# Nanobody replacements against a Reticulibacter mediterranei esterase

The target was an esterase from Reticulibacter mediterranei, possibly one domain of it: MEDFIIEDLRDHVNRTFHAKAGRWAIGGNSMGGYGAMRLGCKYPELFSSIWAHSGVYHQRDELIGVCPDPAEADIYRITEELAESEHKVEIAFDCGMEDYLLEHNRRLHTHMEQVGLTHLYVEYPGDHSWNYWDEHLQEALDQHSRVFARE

The starting binder was a 125-residue nanobody: QVQLQESGGGLVQPGGSLRLSCAASGFTSRIAAMGWFRQAPGKEREFVAASIERLGKTNYADSVKGRFTISTDNAKNTVYLQMNSLNSGDTAVYYCAANTGYVHIDLKRMEAKYWGQGTQVTVSS

Predicted complex (target, then binder):
């Protein structure tokens, strides 16, 4: 039986799913997408499947003076460390081509290729909206289910 | 030393069938999408079919829908193109294409980073 956990990071929703026999799945949109990516990549012993929608991916220098621990929030460091580890996590994320965060997502994708972190990045038509997220949620759930069946 | 190696081209009569294969090797990143393009003499290269296996999504050019089927073998990093009911309009060099990490969901607009050398398909009576 899958369990759902919803985390609301400000006005956005994180979702987690617990596989019957293994690690969790996690997803989210906007700030919740950042949260899903950060938690999923930082704790690969707990998460086997990540799908983030339209996430916010600041570089460390953009976090200085904004958050209490820029190094802990630094998704670029966290993904580099995951790439160097023995852990395997199914990572996917997407962004709308009209979303103001498009550059954040393209930047993270380029970084993941540079550090050798296997992932899937998809761009769709759409902007930073609930219509976009509603349209693309099912793909994330399908990935989570496929990963759970493999575990 | 990333490589895409096509095979299975050849001469076939109208109404016949061929199966193309493309084996991928040397990739250090997971392949996000694989597909087929073709180029007839004197024409621009055109999209034929592509697959995003992780999403279970495929797309075909209108001219081949119902006649061609793309499929994958993830264990071998291999994509196949089954071509049925071939006609003279299918004569072309067929190119395997792949991309890592990034996919535009409109697979006809796949901005492929990697290309094979091509395999000739000739439909002639």
């Amino acid at each position: 039986m899958e369990d759902f956990i919803i985390e609301d990071l400000r006005d956005h929703v994180n979702r987690t799913f617990h596989a019957k026999a293994g690690r969790w799945a996690i997803g989210g949109n906007s700030m919740g997408g950042y949260g899903a990516m950060r938690l999923g990549c930082k704790y690969p012993e707990l998460f086997s499947s990540i799908w983030a929608h339209s996430g916010v991916y600041h570089q460390r220098d953009e976090l200085i003076g904004v958050c209490p621990d820029p190094a802990e929030a630094d998704i670029y460091r966290i993904t580099e460390e995951l790439a160097e580890s023995e852990h395997k996590v199914e990572i996917a994320f997407d962004c709308g081509m009209e979303d103001y965060l498009l550059e954040h997502n393209r930047r993270l994708h380029t970084h993941m290729e540079q550090v050798g972190l296997t992932h899937l990045y998809v761009e769709y038509p759409g902007d930073h909206s609930w219509n976009y997220w509603d349209e693309h949620l099912q793909e994330a759930l399908d990935q989570h289910s496929r990963v759970f069946a493999r575990e | 030393q990333v490589q895409l190696q096509e095979s299975g081209g050849g001469l076939v009569q109208p109404g016949g069938s061929l199966r193309l294969s493309c084996a991928a090797s040397g990739f250090t990143s997971r392949i996000a999408a694989m597909g087929w393009f073709r180029q007839a003499p004197g024409k621009e290269r055109e999209f034929v079919a592509a697959s995003i296996e992780r999403l279970g999504k495929t797309n075909y050019a209108d001219s081949v829908k119902g006649r061609f089927t793309i499929s994958t073998d993830n264990a071998k990093n291999t994509v196949y193109l089954q071509m049925n009911s071939l006609n003279s309009g299918d004569t072309a060099v067929y190119y395997c294409a792949a991309n890592t990490g990034y996919v535009h969901i409109d697979l006809k607009r796949m901005e492929a980073k990697y290309w094979g050398q091509g395999t000739q398909v000739t439909v002639s009576s």

Residues are numbered sequentially along each chain, without an antibody numbering scheme. All structures and binding outcomes here were computed, not measured.

The site centered on a target strand running from L120 to Y124. In the starting model, the binder's CDR3 lay along it, with G101, V103 and I105 making backbone hydrogen bonds to target Y121 and E123. From CDR2, L55 rested on target W51 and L120, while R54 and K57 formed salt bridges with target E90 and E139, respectively. R30 in CDR1 also paired with target E90.

Each mutant was built from and compared with the parent, meaning the best design up to that point.

## 1. K57N

According to the structural model, K57N decreased binding to the target. The CDR2 lysine had formed a salt bridge with target E139, which a short, neutral asparagine cannot reproduce. The mutant had no reliable pose, however, so it was unclear whether the lost charge or something particular to asparagine was responsible.

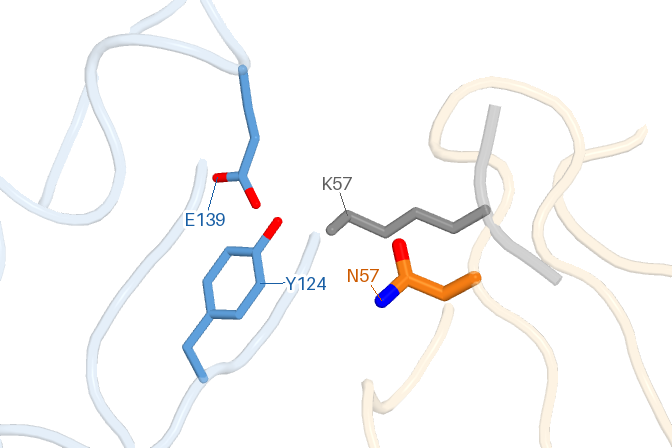
K57N near target Y124 and E139, with the old side chain in gray, the new one in orange and target residues in blue. The close-ups each come from a single predicted structure, whose polar contacts are dashed; the text follows the consensus of the predictions, so the two can differ.

## 2. L55Y+H104Q+I105N

On this prediction, L55Y+H104Q+I105N would make binding weaker. In the parent, CDR2's L55 lay against target W51 and L120. In CDR3, H104 touched target M97, and I105 covered target V122 and Y124. Putting polar groups into two greasy contacts could have been costly, but the complex was too uncertain to read and no single replacement could be blamed.

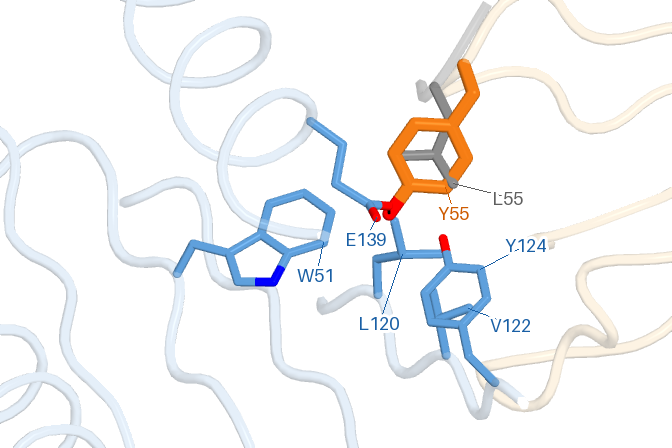
L55Y with target W51, L120, V122, Y124 and E139.

## 3. L55S

Predicted affinity for L55S was lower than the parent's. Serine is small and polar, with little surface to offer the target's W51 and L120, where leucine had sat. The model could not place this mutant confidently, so lost hydrophobic packing was a likely explanation only.

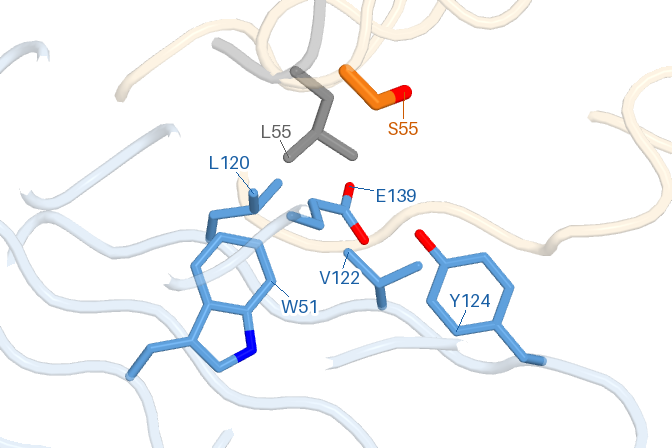
L55S beside target W51 and L120, with V122, Y124 and E139 also drawn.

## 4. R30D

In the model, R30D left binding about the same. The CDR1 arginine had paired with target E90 and leaned on target T118. Aspartate kept the T118 contact and lost the salt bridge. Since even reversing the charge made little difference, that bridge probably contributed little. The parent was kept.

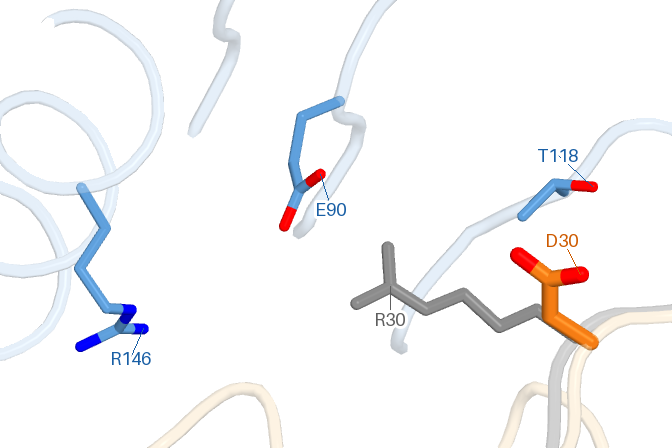
R30D near target E90, T118 and R146.

## 5. L55Y

L55Y alone was predicted to weaken binding. No dependable pose emerged, but tyrosine's rigid ring and hydroxyl may have fitted poorly where leucine met target W51 and L120. Together with serine, it suggested a preference for a medium-sized nonpolar side chain. This replacement was thus harmful without its partners from mutant 2, though that did not clear them.

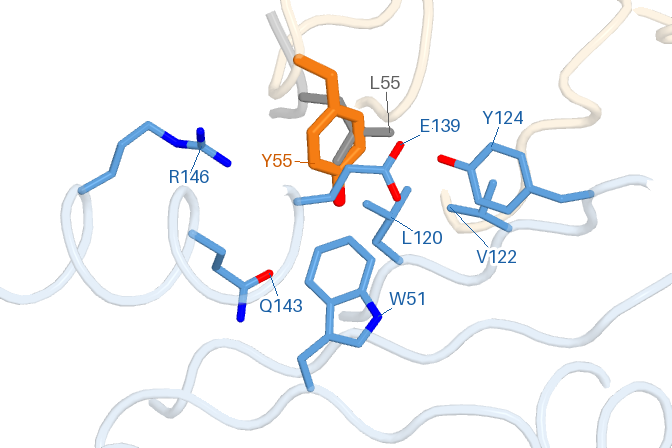
L55Y amid target W51, L120, V122, Y124, E139, Q143 and R146.

## 6. T28Y+R30I+K57H

Computed affinity for T28Y+R30I+K57H was higher, and this mutant became the parent. In CDR1, T28 had made no steady contact, whereas tyrosine reached target G116. I30 gave up the salt bridge to target E90 but covered both target T118 and L120. H57 lost the bridge to target E139 and found no lasting partner.

Elsewhere, binder V103 gained packing against target V122, while binder R54 lost hydrogen bonds to target I91, H119 and R146. Extra nonpolar contact may have outweighed the losses, but the credit could not be divided among the replacements. Evidently the K57 salt bridge was dispensable in this combination.

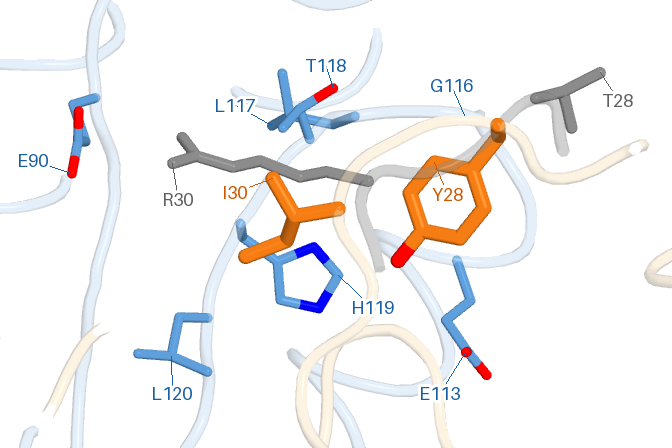
R30I and T28Y by target E90, E113 and the stretch from G116 to L120.

## 7. L55M

The model showed essentially unchanged binding for L55M. In this parent, leucine's packing partner was target W51. Methionine instead reached target L120, V122, Y124 and E139, and binder R54 recovered a backbone hydrogen bond to target R146. A flexible nonpolar chain apparently suited the patch, yet its wider reach brought no clear gain, so leucine stayed.

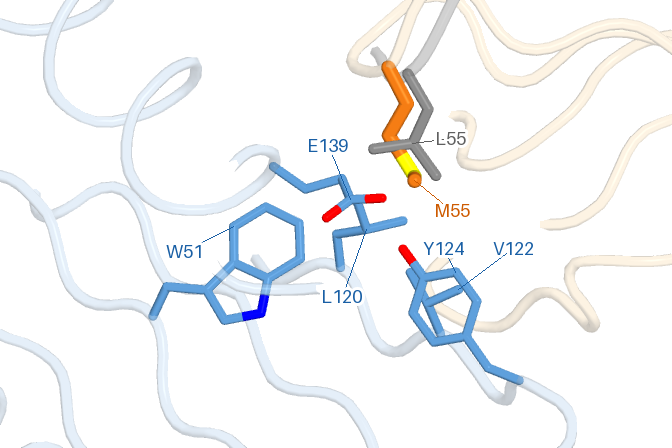
L55M among target W51, L120, V122, Y124 and E139.

## 8. I30T+R54Y+G101V

I30T+R54Y+G101V was expected to make binding much weaker. Threonine offered less nonpolar surface than I30 had laid on target T118 and L120. Tyrosine removed the charge that R54 had paired with target E90. Valine added a branched side chain where G101 bonded to the backbone of target Y121. With three changes and no trustworthy pose, the cause remained open.

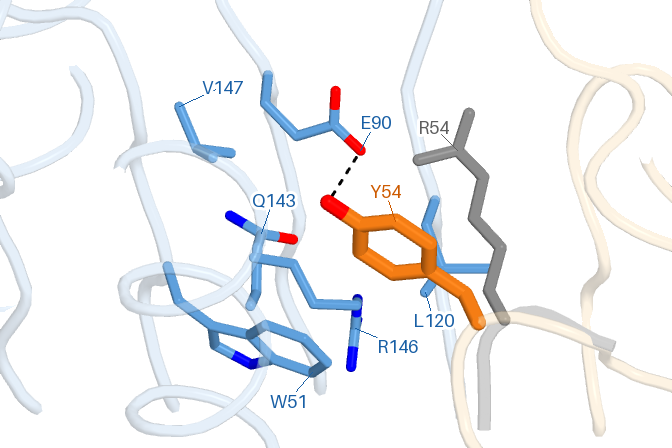
R54Y with target W51, E90, L120, Q143, R146 and V147.

## 9. S29R

S29R had lower predicted affinity than the parent. The small CDR1 serine had sat against target T118, and a long, charged arginine may have been hard to accommodate there. The mutant's placement was too uncertain to confirm any crowding.

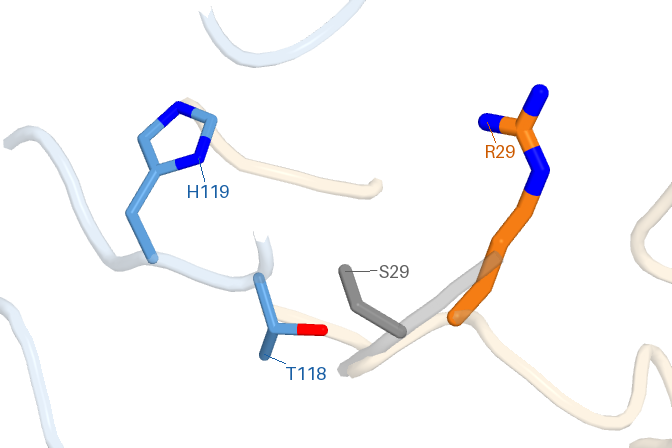
S29R next to target T118 and H119.

## 10. R54V

According to the model, R54V sharply decreased binding. Arginine had packed against target E90 and L120 and formed a salt bridge with E90, despite lying near the positive charge of target R146. Valine has neither the reach nor the charge for that role. No convincing pose was found, but this single replacement pointed to R54 as an anchor.

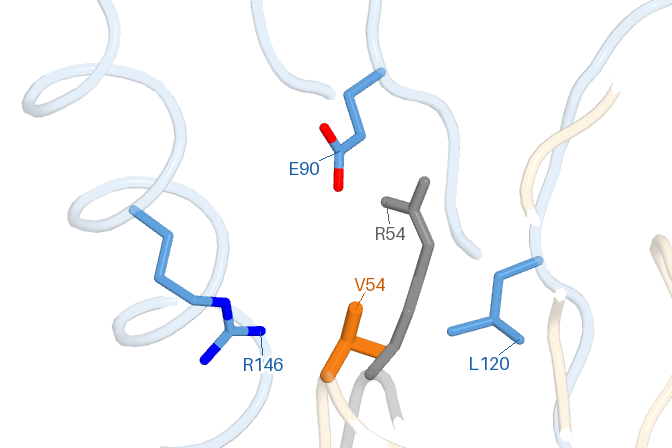
R54V near target E90, L120 and R146.

## 11. Y28L+A32V+G101P

On this prediction, Y28L+A32V+G101P would bind far more weakly. In CDR1, Y28 had touched target G116 and A32 had only grazed target L120. Proline lacks a backbone NH and restricts the chain's shape, so it could have disturbed the pairing of binder G101 with target Y121. That remained a guess, since the pose was unresolved and the replacements came together.

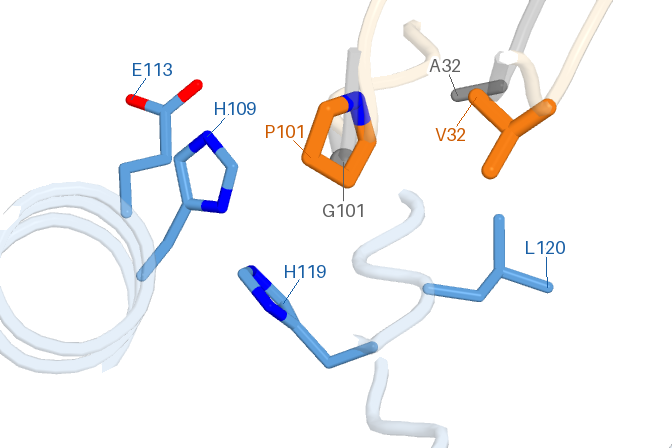
G101P and A32V with target H109, E113, H119 and L120.

## 12. I30N

Modelled affinity for I30N was much higher, making it the new parent. Asparagine kept isoleucine's contact with target T118, gave up the one with L120, and added a hydrogen bond to the backbone of target H119. Binder R54 also regained its bond to the backbone of target I91 and its own backbone bond to target R146.

A short amide seemed to suit this exposed target backbone better than a hydrocarbon did, and it may have let R54 settle. Aspartate, tried in the earlier background, had not made the H119 bond, possibly because its charged side chain cannot donate one.

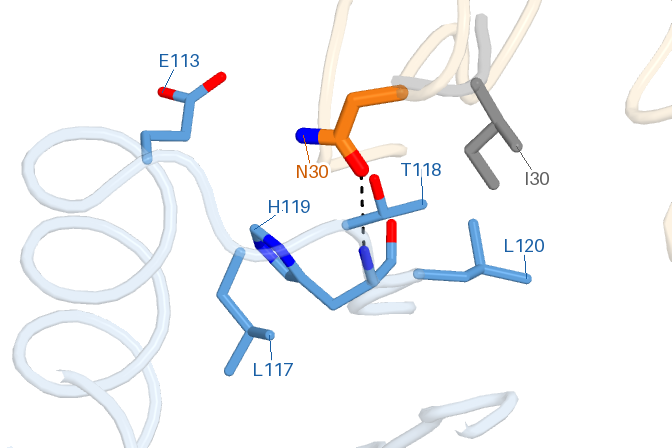
I30N beside target E113, L117, T118, H119 and L120.

## 13. R54L

In the structural model, R54L greatly reduced binding. Leucine might have preserved some packing on target L120, but its side chain could supply neither the salt bridge to target E90 nor the hydrogen bond to target I91. The mutant could not be positioned with confidence. As with valine, nonpolar bulk appeared to be no substitute for arginine's long, charged chain.

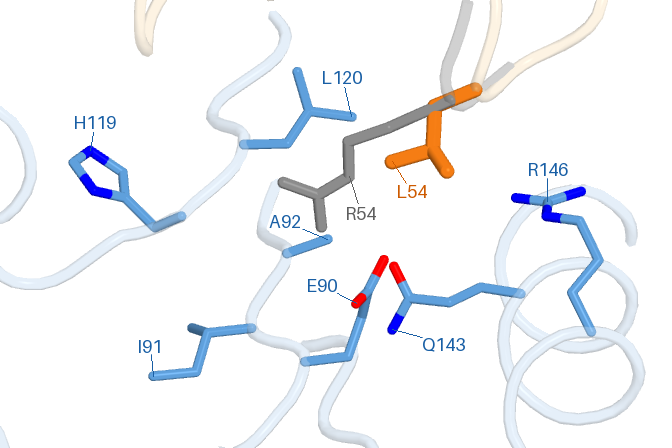
R54L among target E90, I91, A92, H119, L120, Q143 and R146.

## 14. F27W+L55M+G101D

F27W+L55M+G101D was predicted to make binding far weaker, and it gave no usable pose. CDR1's F27 had only brushed target G116, L55 had packed on target W51 and L120, and G101 had paired with target Y121. Methionine had been tolerated in an earlier parent, so suspicion fell on the larger tryptophan or on aspartate, which could have brought negative charge near target E113. Neither was tested alone.

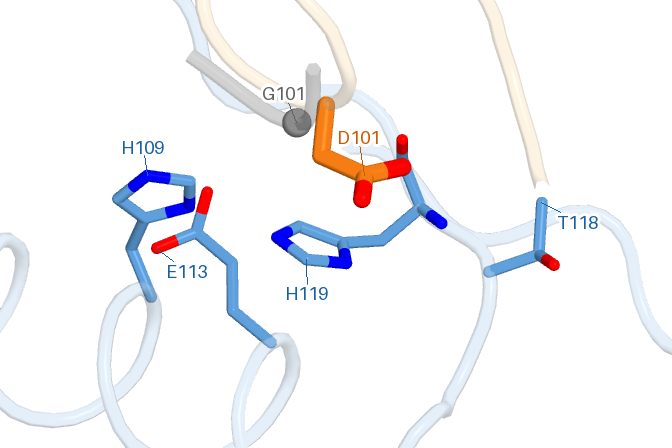
G101D near target H109, E113, T118 and H119.

## 15. L55P+G101R+Y102F

Expected affinity for L55P+G101R+Y102F was far below the parent's. Proline could have bent CDR2 where leucine met target W51 and L120, and arginine added bulk at the backbone pairing with target Y121. Phenylalanine kept the ring that binder Y102 had laid against target H109, Y121 and E123, but lacked the hydroxyl for its hydrogen bond to E123. Without a credible pose, these possibilities could not be separated.

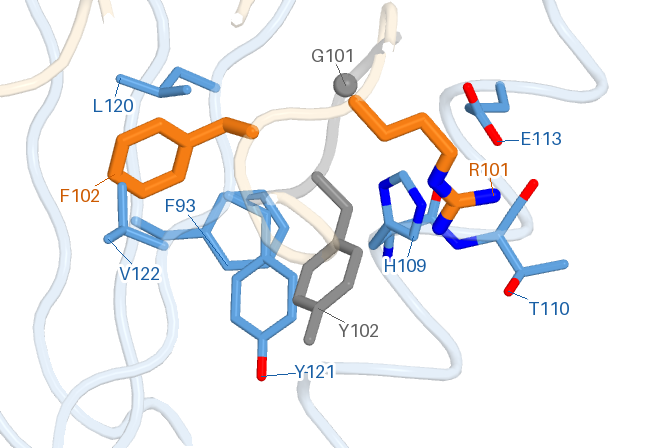
Y102F and G101R, laid onto the parent's pose, with target residues including H109, E113, L120 and Y121.

## 16. I105V

The model indicated that I105V decreased binding. Valine, one carbon smaller, kept this CDR3 position's backbone bond to target E123 and its packing on target Y124, but traded target V122 for P125. Binder H57 gained a hydrogen bond to target E139. Those additions apparently did not make up for the lost cover over V122.

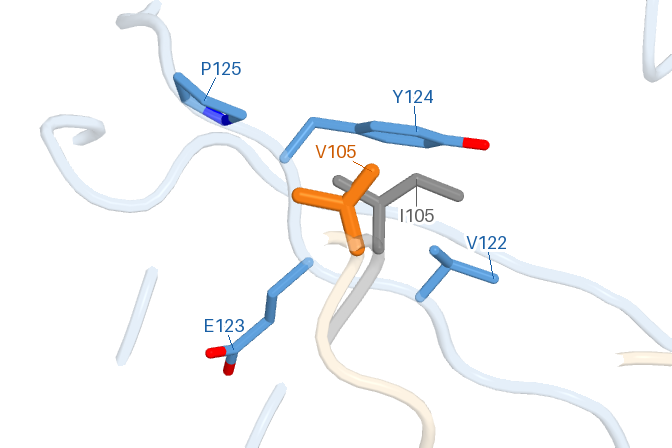
I105V along target V122, E123, Y124 and P125.

## 17. I105L

On this prediction, I105L would make binding much weaker. Leucine matches isoleucine in size but branches farther from the backbone. Branching at the first side-chain carbon, as in isoleucine and valine, favors an extended strand and may have supported the pairing with target E123 and the fit against target Y124. That would explain why valine cost less, although leucine yielded no firm pose to check.

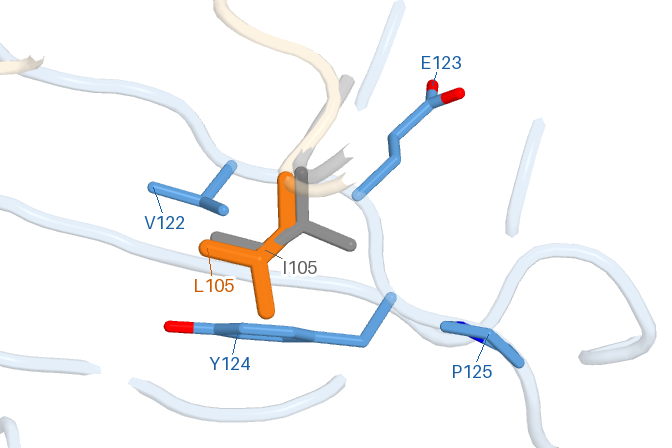
I105L with target V122, E123, Y124 and P125.

## 18. H104P

Predicted affinity for H104P was higher, and it replaced the parent. Histidine had rested on target M97, whereas proline made only glancing contact with target E123, so direct contacts did not explain the gain. Proline may have stiffened CDR3 in a suitable shape between V103 and I105, both of which kept their backbone bonds to the target.

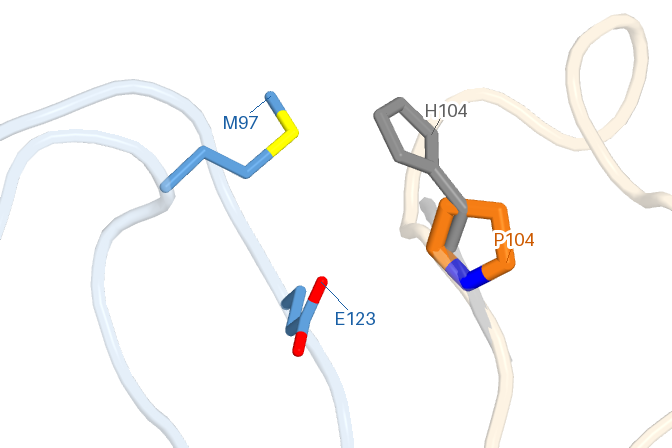
H104P near target M97 and E123.

## The best design and what the target wants

The best design overall was mutant 18, carrying T28Y+R30N+K57H+H104P relative to the start: QVQLQESGGGLVQPGGSLRLSCAASGFYSNIAAMGWFRQAPGKEREFVAASIERLGHTNYADSVKGRFTISTDNAKNTVYLQMNSLNSGDTAVYYCAANTGYVPIDLKRMEAKYWGQGTQVTVSS

It was predicted to bind far better than the starting nanobody, with moderate confidence in the interface. Its model also showed binder I52 against target L120, binder R54 hydrogen bonding to target Q143, and a salt bridge from binder K113 to target E113. Binder Y28 and H57 had no steady contacts, leaving their individual value uncertain.

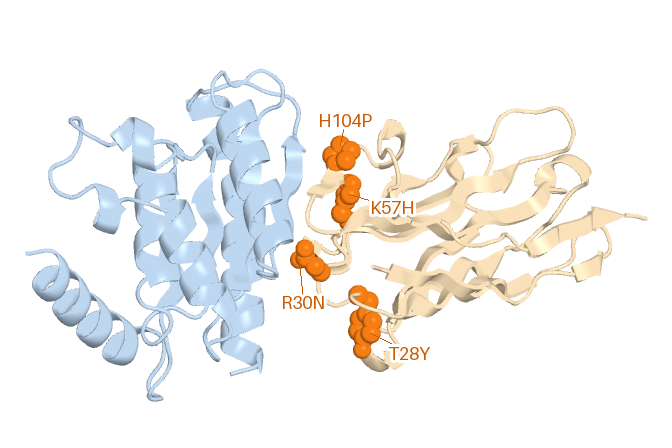
The final complex, with the target in pale blue, the binder in pale orange and side chains that differ from the start as orange spheres.

The predictions favored keeping CDR3 paired with the backbone of target Y121 and E123 through binder G101, V103 and I105. Isoleucine was preferred at 105 and proline helped at 104. Binder T100 and Y102 added hydrogen bonds to target E113 and E123, respectively, though neither was varied alone. Every mutant that replaced G101 fared far worse, but each carried other replacements, so keeping glycine was a precaution.

Outside CDR3, the predictions favored arginine at binder position 54 for target E90, leucine or methionine at 55 for the nonpolar patch around target W51 and L120, and asparagine at 30 for the backbone of target H119. They argued against valine or leucine at 54 and 105, serine or tyrosine at 55, arginine at 29 and asparagine at 57.